The target is a bacterial DUF493 domain-containing protein.

Target sequence: MSDDLLLRLKEKLDEHHSFPCPYTFKFIVPLAKFAEMVELLKGFKFTTRESRTGKYISFTAELHMESSERVISIYRAAASIEGLIAL

Starting nanobody, numbered sequentially rather than by an antibody scheme: EVQLVESGGGLVQPGGSLRLSCAASGFTSDDYQDSWVRQAPGKGLEWIGRILSFKLTDYNPSLQSLVTISRDNSKNTLYLQMNSLRAEDTATYYCARLEVTDDDPYYYWGQGTTVTVSS

This is the structural model for those sequences.
């Protein structure tokens, strides 16, 4: 994700959300990236579901977010994980 | 059966604008990302952009000022607005959906709609 994309996301979050508020992240990663995703979400409550073939794992985290900046920081960190799909 | 159907292509003059549509049907998952891709005659595929599940658009930097991607969830329809069209924008335009289910992520492609920019 580029800095311009993240800025536009922050603007949309501020338009449509009143922080602090609940926010749901959903990420799909290749199985090889499981540990990286767990580390990214360390300290947060999340659930996982393995794809039928076991090649991919989805992560769902419902988090209380203090600000749009916190949401953006999670998306920025997630973008460094190769093969990640943000839903 | 899942289906993506593009429409709205046709002949347009240079400097003109055009809006393409992509109607999606038969998909059962709410977890997806939709994209627009084009292919000029005799050339490879060129990625235009995508709309992420949290409604943010991500564009090819070379096209960013000329295109807008949007989606109407009530109609399950993806849109591509193109402005200031040039001859080099002549192409077949495809929509694609990356759908996530209990299976592995999978790309579905439409049949394409052709845009010709000519005076």
């Amino acid at each position: 994700m580029s800095d311009d994309l993240l800025l536009r996301l922050k603007e949309k979050l501020d338009e449509h959300h009143s922080f602090p508020c609940p926010y749901t992240f959903k990420f799909i990663v290749p199985l090889a990236k499981f540990a990286e995703m767990v580390e990214l979400l360390k300290g947060f409550k999340f659930t996982t579901r393995e794809s039928r073939t076991g090649k991919y794992i989805s992560f769902t985290a419902e988090l209380h977010m203090e600000s749009s900046e916190r949401v953006i920081s999670i998306y920025r960190a997630a973008a460094s994980i190769e093969g990640l799909i943000a839903l | 059966e899942v289906q993506l159907v593009e429409s709205g292509g046709g002949l347009v003059q240079p400097g003109g604008s055009l809006r393409l549509s992509c109607a999606a049907s038969g998909f059962t998952s709410d977890d997806y990302q939709d994209s627009w891709v084009r292919q000029a005659p005799g050339k490879g595929l060129e990625w235009i952009g995508r709309i992420l599940s949290f409604k943010l658009t991500d564009y090819n930097p070379s096209l960013q000022s000329l295109v807008t991607i949007s989606r109407d969830n009530s109609k399950n329809t993806l849109y591509l607005q193109m402005n200031s069209l040039r001859a080099e924008d002549t192409a077949t335009y495809y929509c694609a959906r990356l759908e996530v289910t209990d299976d592995d992520p999978y790309y579905y492609w439409g049949q394409g709609t052709t845009v010709t920019v000519s005076s």

All structures and outcomes here come from computational predictions of the binding interface, not from measurements.

## Step 1: Phe54Leu

When Phe54Leu is applied, predicted binding to the target stays about the same. In the binder's CDR2 loop, Phe54 rests against target Leu9 and Tyr75, while leucine meets target Leu13 instead. One hydrophobic contact seems to make up for another. The starting design remains the parent sequence, the best so far and the basis for the next substitution.

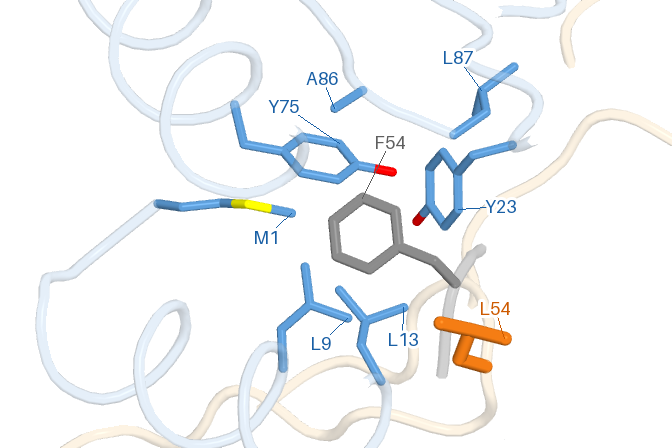
Phe54Leu, with the old side chain in gray, the new one in orange and target residues, including Leu9, Leu13 and Tyr75, in blue. Throughout, dashed lines are the polar contacts of just the one model drawn; only those that persist from model to model count as bonds in the text.

## Step 2: Leu56Ile

The Leu56Ile variant's affinity is estimated to be close to that of the parent sequence. Leu56, also in CDR2, lies against Leu5 and Leu9 on a target helix. Isoleucine keeps only the Leu9 contact, but a similarly sized hydrophobic side chain appears to be enough. The parent sequence keeps Leu56.

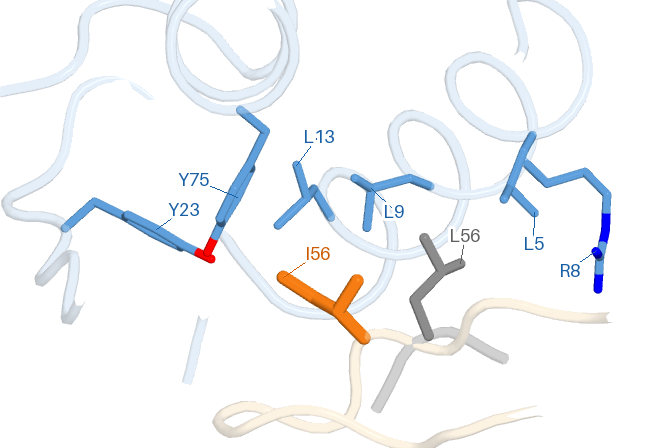
Leu56Ile beside target Leu5, Arg8 and Leu9.

## Step 3: Asp104Val

Asp104Val is predicted to be unfavorable for binding. Asp104, in CDR3, hydrogen-bonds to target Ser51 and Thr53 and sits against Thr53, Lys55 and Tyr56. The variant cannot be placed reliably, but a valine side chain has no way to make those hydrogen bonds, which probably accounts for the loss. Asp104 stays.

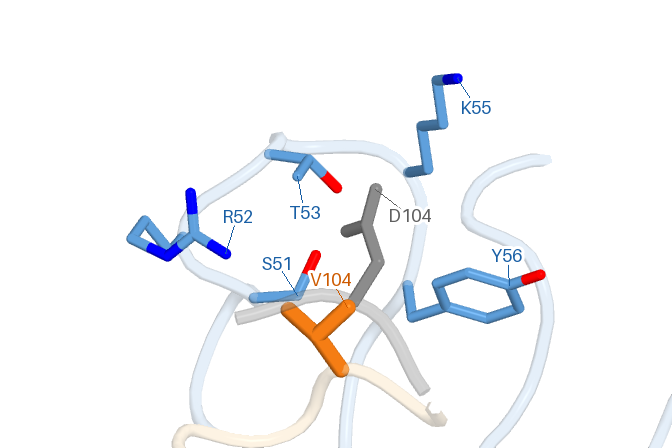
Asp104Val with target Ser51, Thr53, Lys55 and Tyr56.

## Step 4: Tyr32His

For Tyr32His, the model reports essentially unaltered binding. Tyr32, in CDR1, only grazes target Leu87, so there may be little direct contact to lose. Where the histidine would sit is uncertain, and the substitution is not carried forward.

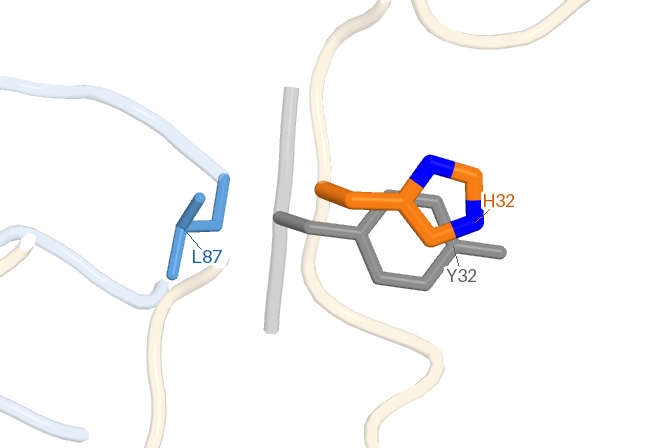
Tyr32His near target Leu87.

## Step 5: Asp31Trp

Following Asp31Trp, computed affinity decreases relative to the parent sequence. Asp31, in CDR1, forms a salt bridge with target Lys26 and also touches Leu87. The variant's geometry is unresolved, but tryptophan removes the negative charge and adds considerable bulk, and either could be costly beside a lysine. Asp31 is retained.

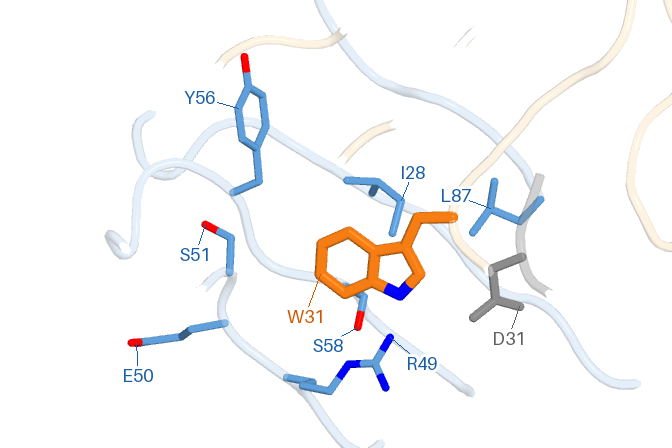
Asp31Trp among target residues including Ile28, Arg49 and Leu87.

## Step 6: Phe54Val

Phe54Val leaves modelled binding level with the parent sequence. Valine is much smaller than the ring that touches target Leu9 and Tyr75, and its own contacts cannot be assigned with confidence. Together with step 1, this suggests that binder position 54 does not need an aromatic ring. The parent sequence is unchanged.

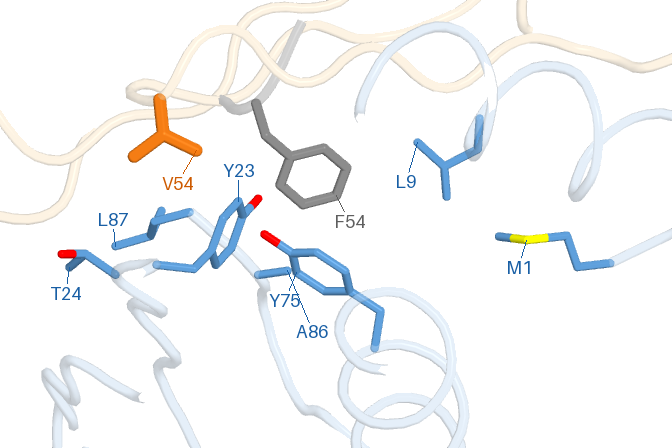
Phe54Val with target Leu9, Tyr23 and Tyr75.

## Step 7: Asp58Ile

With Asp58Ile, the hold on the target is expected to weaken. Asp58, in CDR2, leans on target Leu5, so a hydrophobic replacement might look like a natural match. That contact does not explain why aspartate does better, and the variant gives no dependable structure to consult. Asp58 stays.

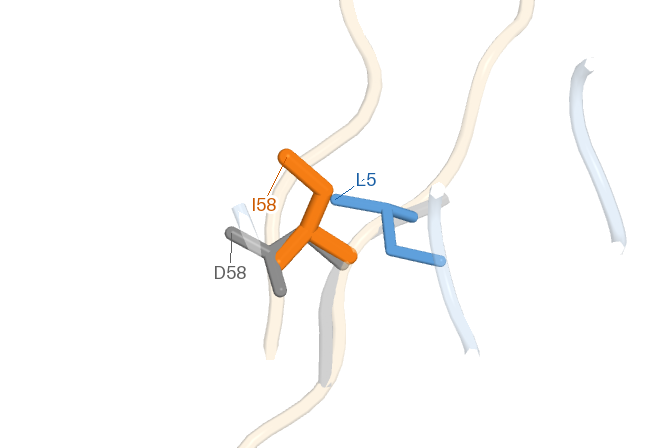
Asp58Ile near target Leu5, with the variant overlaid on the parent's pose.

## Step 8: Tyr32Met

The estimated affinity of the Tyr32Met variant is far higher than that of the parent sequence. Tyr32 only brushes target Leu87, and methionine makes no lasting contact with the target at all. The changes appear elsewhere. Binder Asp103 gives up its salt bridge with target Arg52, pairs with Lys26 and Arg49, and settles against Ser51. Meanwhile, binder Asp31 loses its bridge to target Lys26, and binder Asp102 loses its bridge to Arg49.

The benefit therefore looks indirect: changing this CDR1 side chain may let the acidic stretch of CDR3 meet the target's positive charges differently. The Met32 variant becomes the parent sequence.

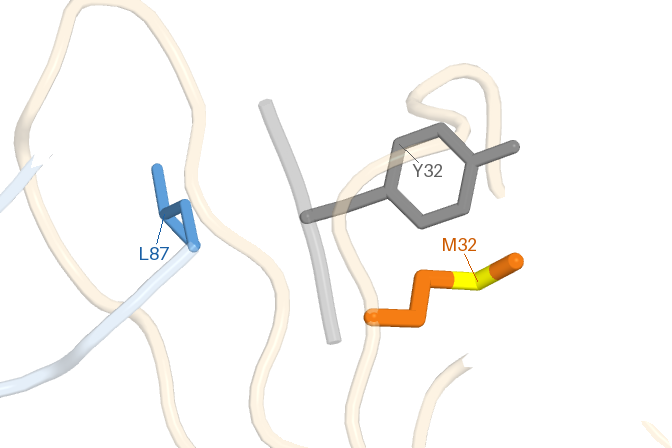
Tyr32Met near target Leu87.

## Step 9: Asp104Ser

Asp104Ser is predicted to be strongly unfavorable for binding. In the new parent sequence, Asp104 hydrogen-bonds to target Ser51 and Thr53 and to the backbone of Arg52 and Thr53. Serine's placement is unclear, but its short, neutral side chain is unlikely to reach all the partners of a carboxylate. Polarity alone seems insufficient, and Asp104 is kept.

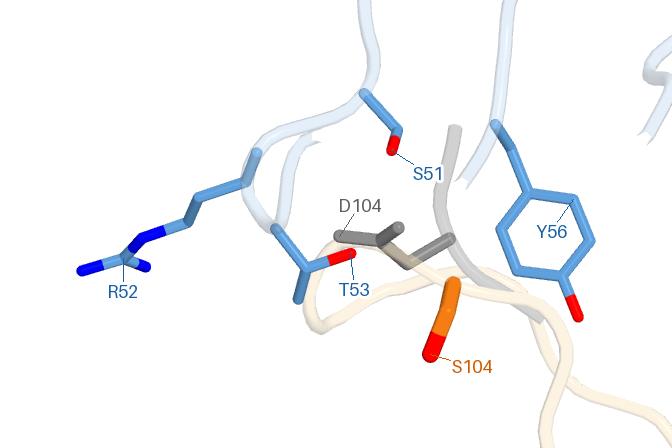
Asp104Ser overlaid on the parent's pose, beside target Ser51, Arg52 and Thr53.

## Step 10: Asp102Thr/Asp103Ile

For Asp102Thr/Asp103Ile, the model reports severely impaired binding. In the parent's CDR3, Asp102 holds target Arg52 through a salt bridge and a backbone-to-backbone hydrogen bond. Its neighbor Asp103 pairs with target Lys26 and Arg49 and hydrogen-bonds to Ser58.

The variant has no trustworthy bound structure. Removing both negative charges from this basic patch is the likely problem, though neither substitution can be singled out. Both aspartates stay.

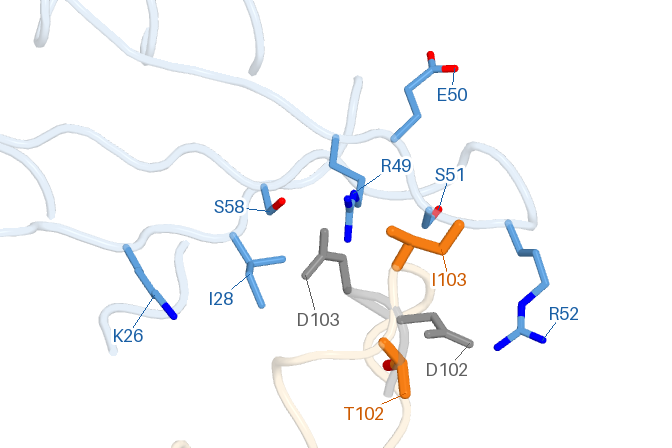
Asp102Thr/Asp103Ile with target Lys26, Arg49, Arg52 and Ser58.

## Step 11: Asp104Trp

After Asp104Trp, computed affinity falls sharply from that of the parent sequence. The model cannot settle on a position for tryptophan, whose large ring is a poor stand-in for a carboxylate bonded to the target loop from Ser51 to Thr53. Valine, serine and tryptophan differ widely, yet all fare worse, which points to a need for aspartate's particular hydrogen bonding. The substitution is dropped.

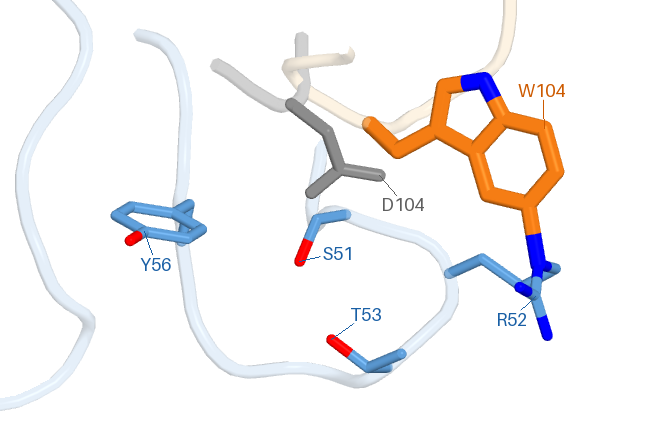
Asp104Trp beside target Ser51, Arg52, Thr53 and Tyr56.

## Step 12: Leu98Val

Leu98Val brings modelled binding down from the parent sequence. Leu98, in CDR3, makes a hydrophobic contact with target Ile85, which the shorter valine only just reaches. Side-chain length may matter for a snug fit here, and Leu98 is retained.

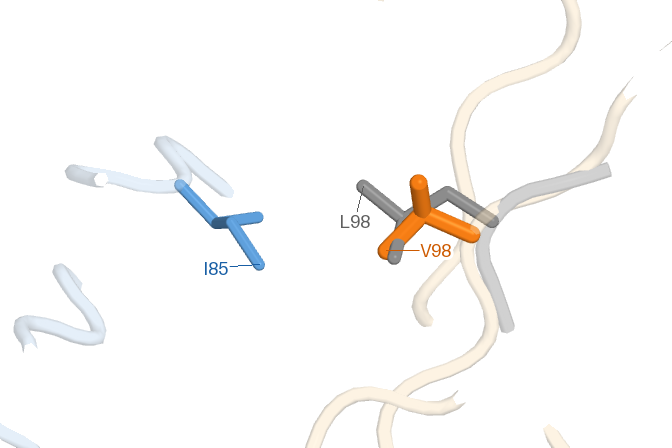
Leu98Val beside target Ile85.

## Step 13: Asp58Leu/Leu98Val

When Asp58Leu/Leu98Val is applied, binding is expected to weaken. The binder shifts on the target, and its residue 58 trades contact with target Leu5 for a faint touch on Ala79. Binder Tyr59 now meets Leu5, binder Phe54 gains target Tyr23, and binder Leu56 loses target Arg8.

In this arrangement Val98 does sit against target Ile85, so simply reaching that residue is not enough. Since Leu98Val is unfavorable alone, the share due to Asp58Leu is unclear. Neither is carried forward.

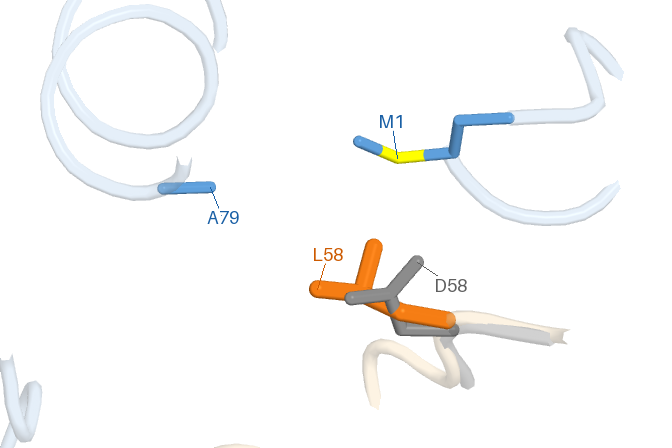
Asp58Leu near target Met1 and Ala79, with the parent binder overlaid on the new pose.

## Step 14: Lys55Val

The Lys55Val variant's affinity is estimated to be far lower than that of the parent sequence. Binder Lys55, in CDR2, has no consistent target contact, and the variant's pose is uncertain, so contacts do not explain the drop. One possibility is that a beta-branched residue disturbs the loop presenting Phe54 and Leu56. The binder keeps Lys55.

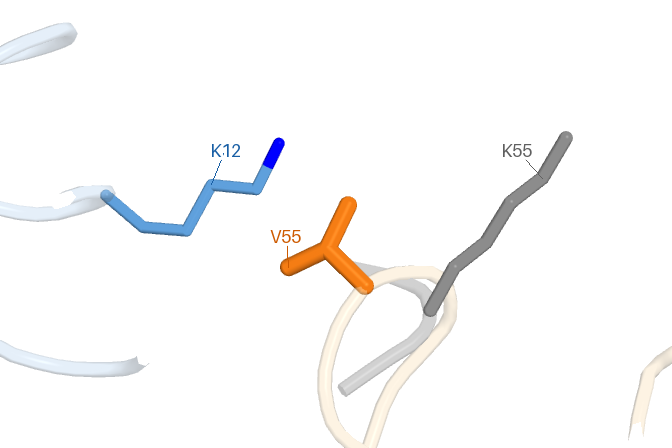
Lys55Val near target Lys12, with the variant overlaid on the parent's pose.

## Step 15: Ser53Phe

Ser53Phe is predicted to be favorable for binding. Ser53, in CDR2, has no stable partner on the target, whereas phenylalanine nestles among target Met1, Leu9, Tyr75, Ala86 and Leu87. The ring appears to fill a largely hydrophobic pocket that the small, polar serine leaves unused. This variant, carrying Met32 and Phe53, becomes the parent sequence.

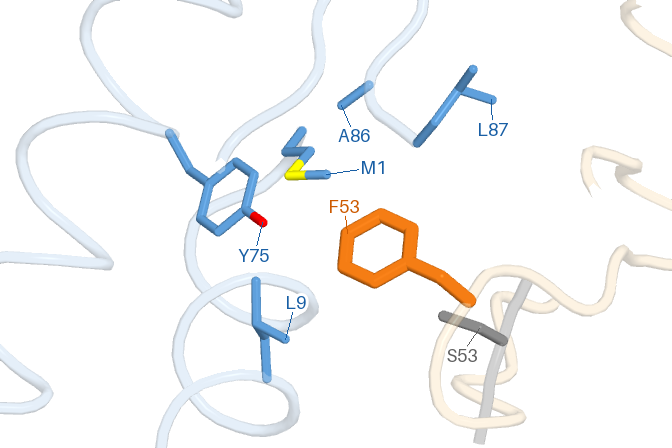
Ser53Phe among target Met1, Leu9, Tyr75, Ala86 and Leu87.

## Step 16: Met32Tyr/Phe54Leu

For Met32Tyr/Phe54Leu, the model reports improved binding. Phe54 lies against target Leu9, Leu13 and Tyr23, while Leu54 touches Lys12 and Leu13. The restored Tyr32 again skims target Leu87, and earlier salt bridges return: binder Asp31 pairs with target Lys26 and binder Asp102 with target Arg49. Binder Asp103 releases both of those partners, along with Ser51.

Neither substitution can take the credit alone. Before Phe53 is present, leucine at position 54 is neutral and methionine at 32 is far better than tyrosine, so Phe53 plausibly changes what suits these positions. Both substitutions enter the parent sequence.

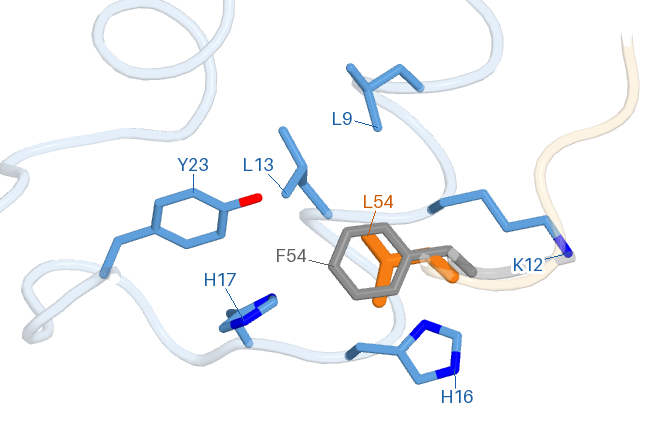
Phe54Leu with target Leu9, Lys12, Leu13 and Tyr23.

## Step 17: Asp58Gly

Following Asp58Gly, computed affinity drops steeply relative to the parent sequence. The contact with target Leu5 disappears, leaving only a glancing touch on target Arg8. Removing the side chain may cost packing and also loosen CDR2. Asp58 stays.

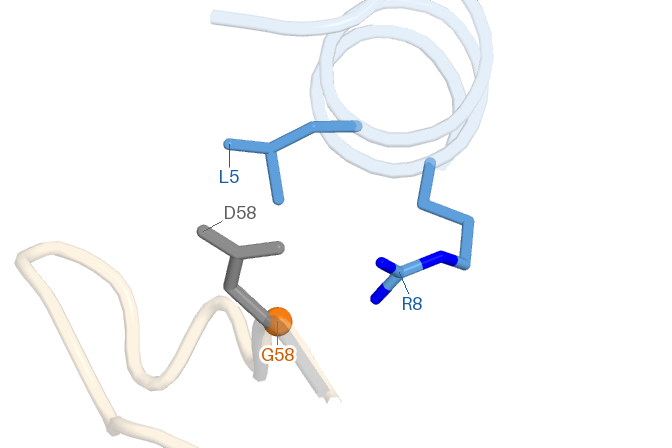
Asp58Gly near target Leu5 and Arg8.

## Step 18: Asp58Tyr

Asp58Tyr puts modelled binding far below that of the parent sequence. Tyrosine touches target Leu5 just as aspartate does, so that contact cannot account for the difference. With isoleucine and glycine also unfavorable, aspartate's charge or shape may support the binder in a way the contacts do not reveal. The parent sequence is unchanged.

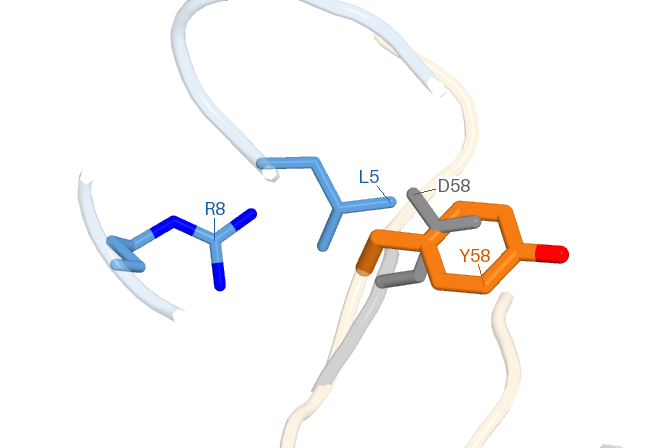
Asp58Tyr near target Leu5 and Arg8.

## The best design

The design from step 16 ranks highest, with a confidently modelled interface and far better predicted binding than the start. Because position 32 returns to tyrosine, its net change is just Ser53Phe/Phe54Leu.

Its sequence: EVQLVESGGGLVQPGGSLRLSCAASGFTSDDYQDSWVRQAPGKGLEWIGRILFLKLTDYNPSLQSLVTISRDNSKNTLYLQMNSLRAEDTATYYCARLEVTDDDPYYYWGQGTTVTVSS

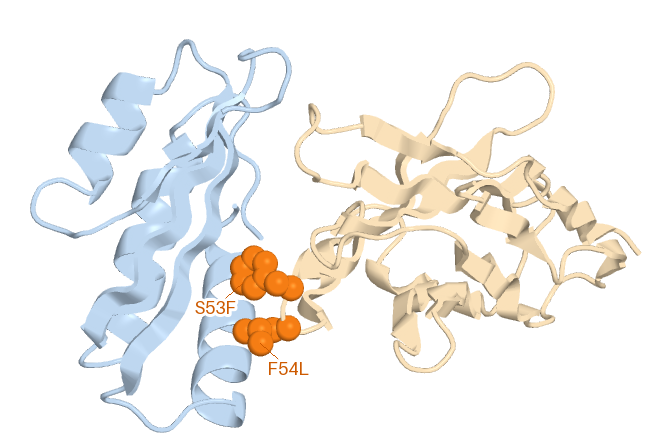
The whole final complex, with the target in pale blue, the binder in pale orange and the changed side chains, Phe53 and Leu54, as orange spheres.

## What this target wants

On one side of the interface, the predictions favor hydrophobic side chains in CDR2. Binder Phe53 occupies the pocket around target Leu9, Tyr75 and Leu87, while Leu54 and Leu56 cover the helix from Leu5 to Leu13. Positions 54 and 56 tolerate the hydrophobic alternatives tried. In CDR3, leucine is preferred to valine at position 98, against target Ile85. Binder Val100 and Pro105 add packing, and Gln33 and the Thr57 backbone add hydrogen bonds, though these positions are untested.

On the other side, the predictions favor acidic residues. Binder Asp31, Asp102 and Asp103 face target Lys26, Arg49 and Arg52, and binder Asp104 hydrogen-bonds to target Ser51 and Thr53. Binder position 32 seems to influence how the charges pair, with tyrosine or methionine preferred depending on the rest of the sequence.

The predictions argue against trading those aspartates for uncharged residues, whether bulky or, at position 104, small and polar. They also favor keeping binder Lys55 and Asp58, which appear to matter more than their sparse target contacts suggest.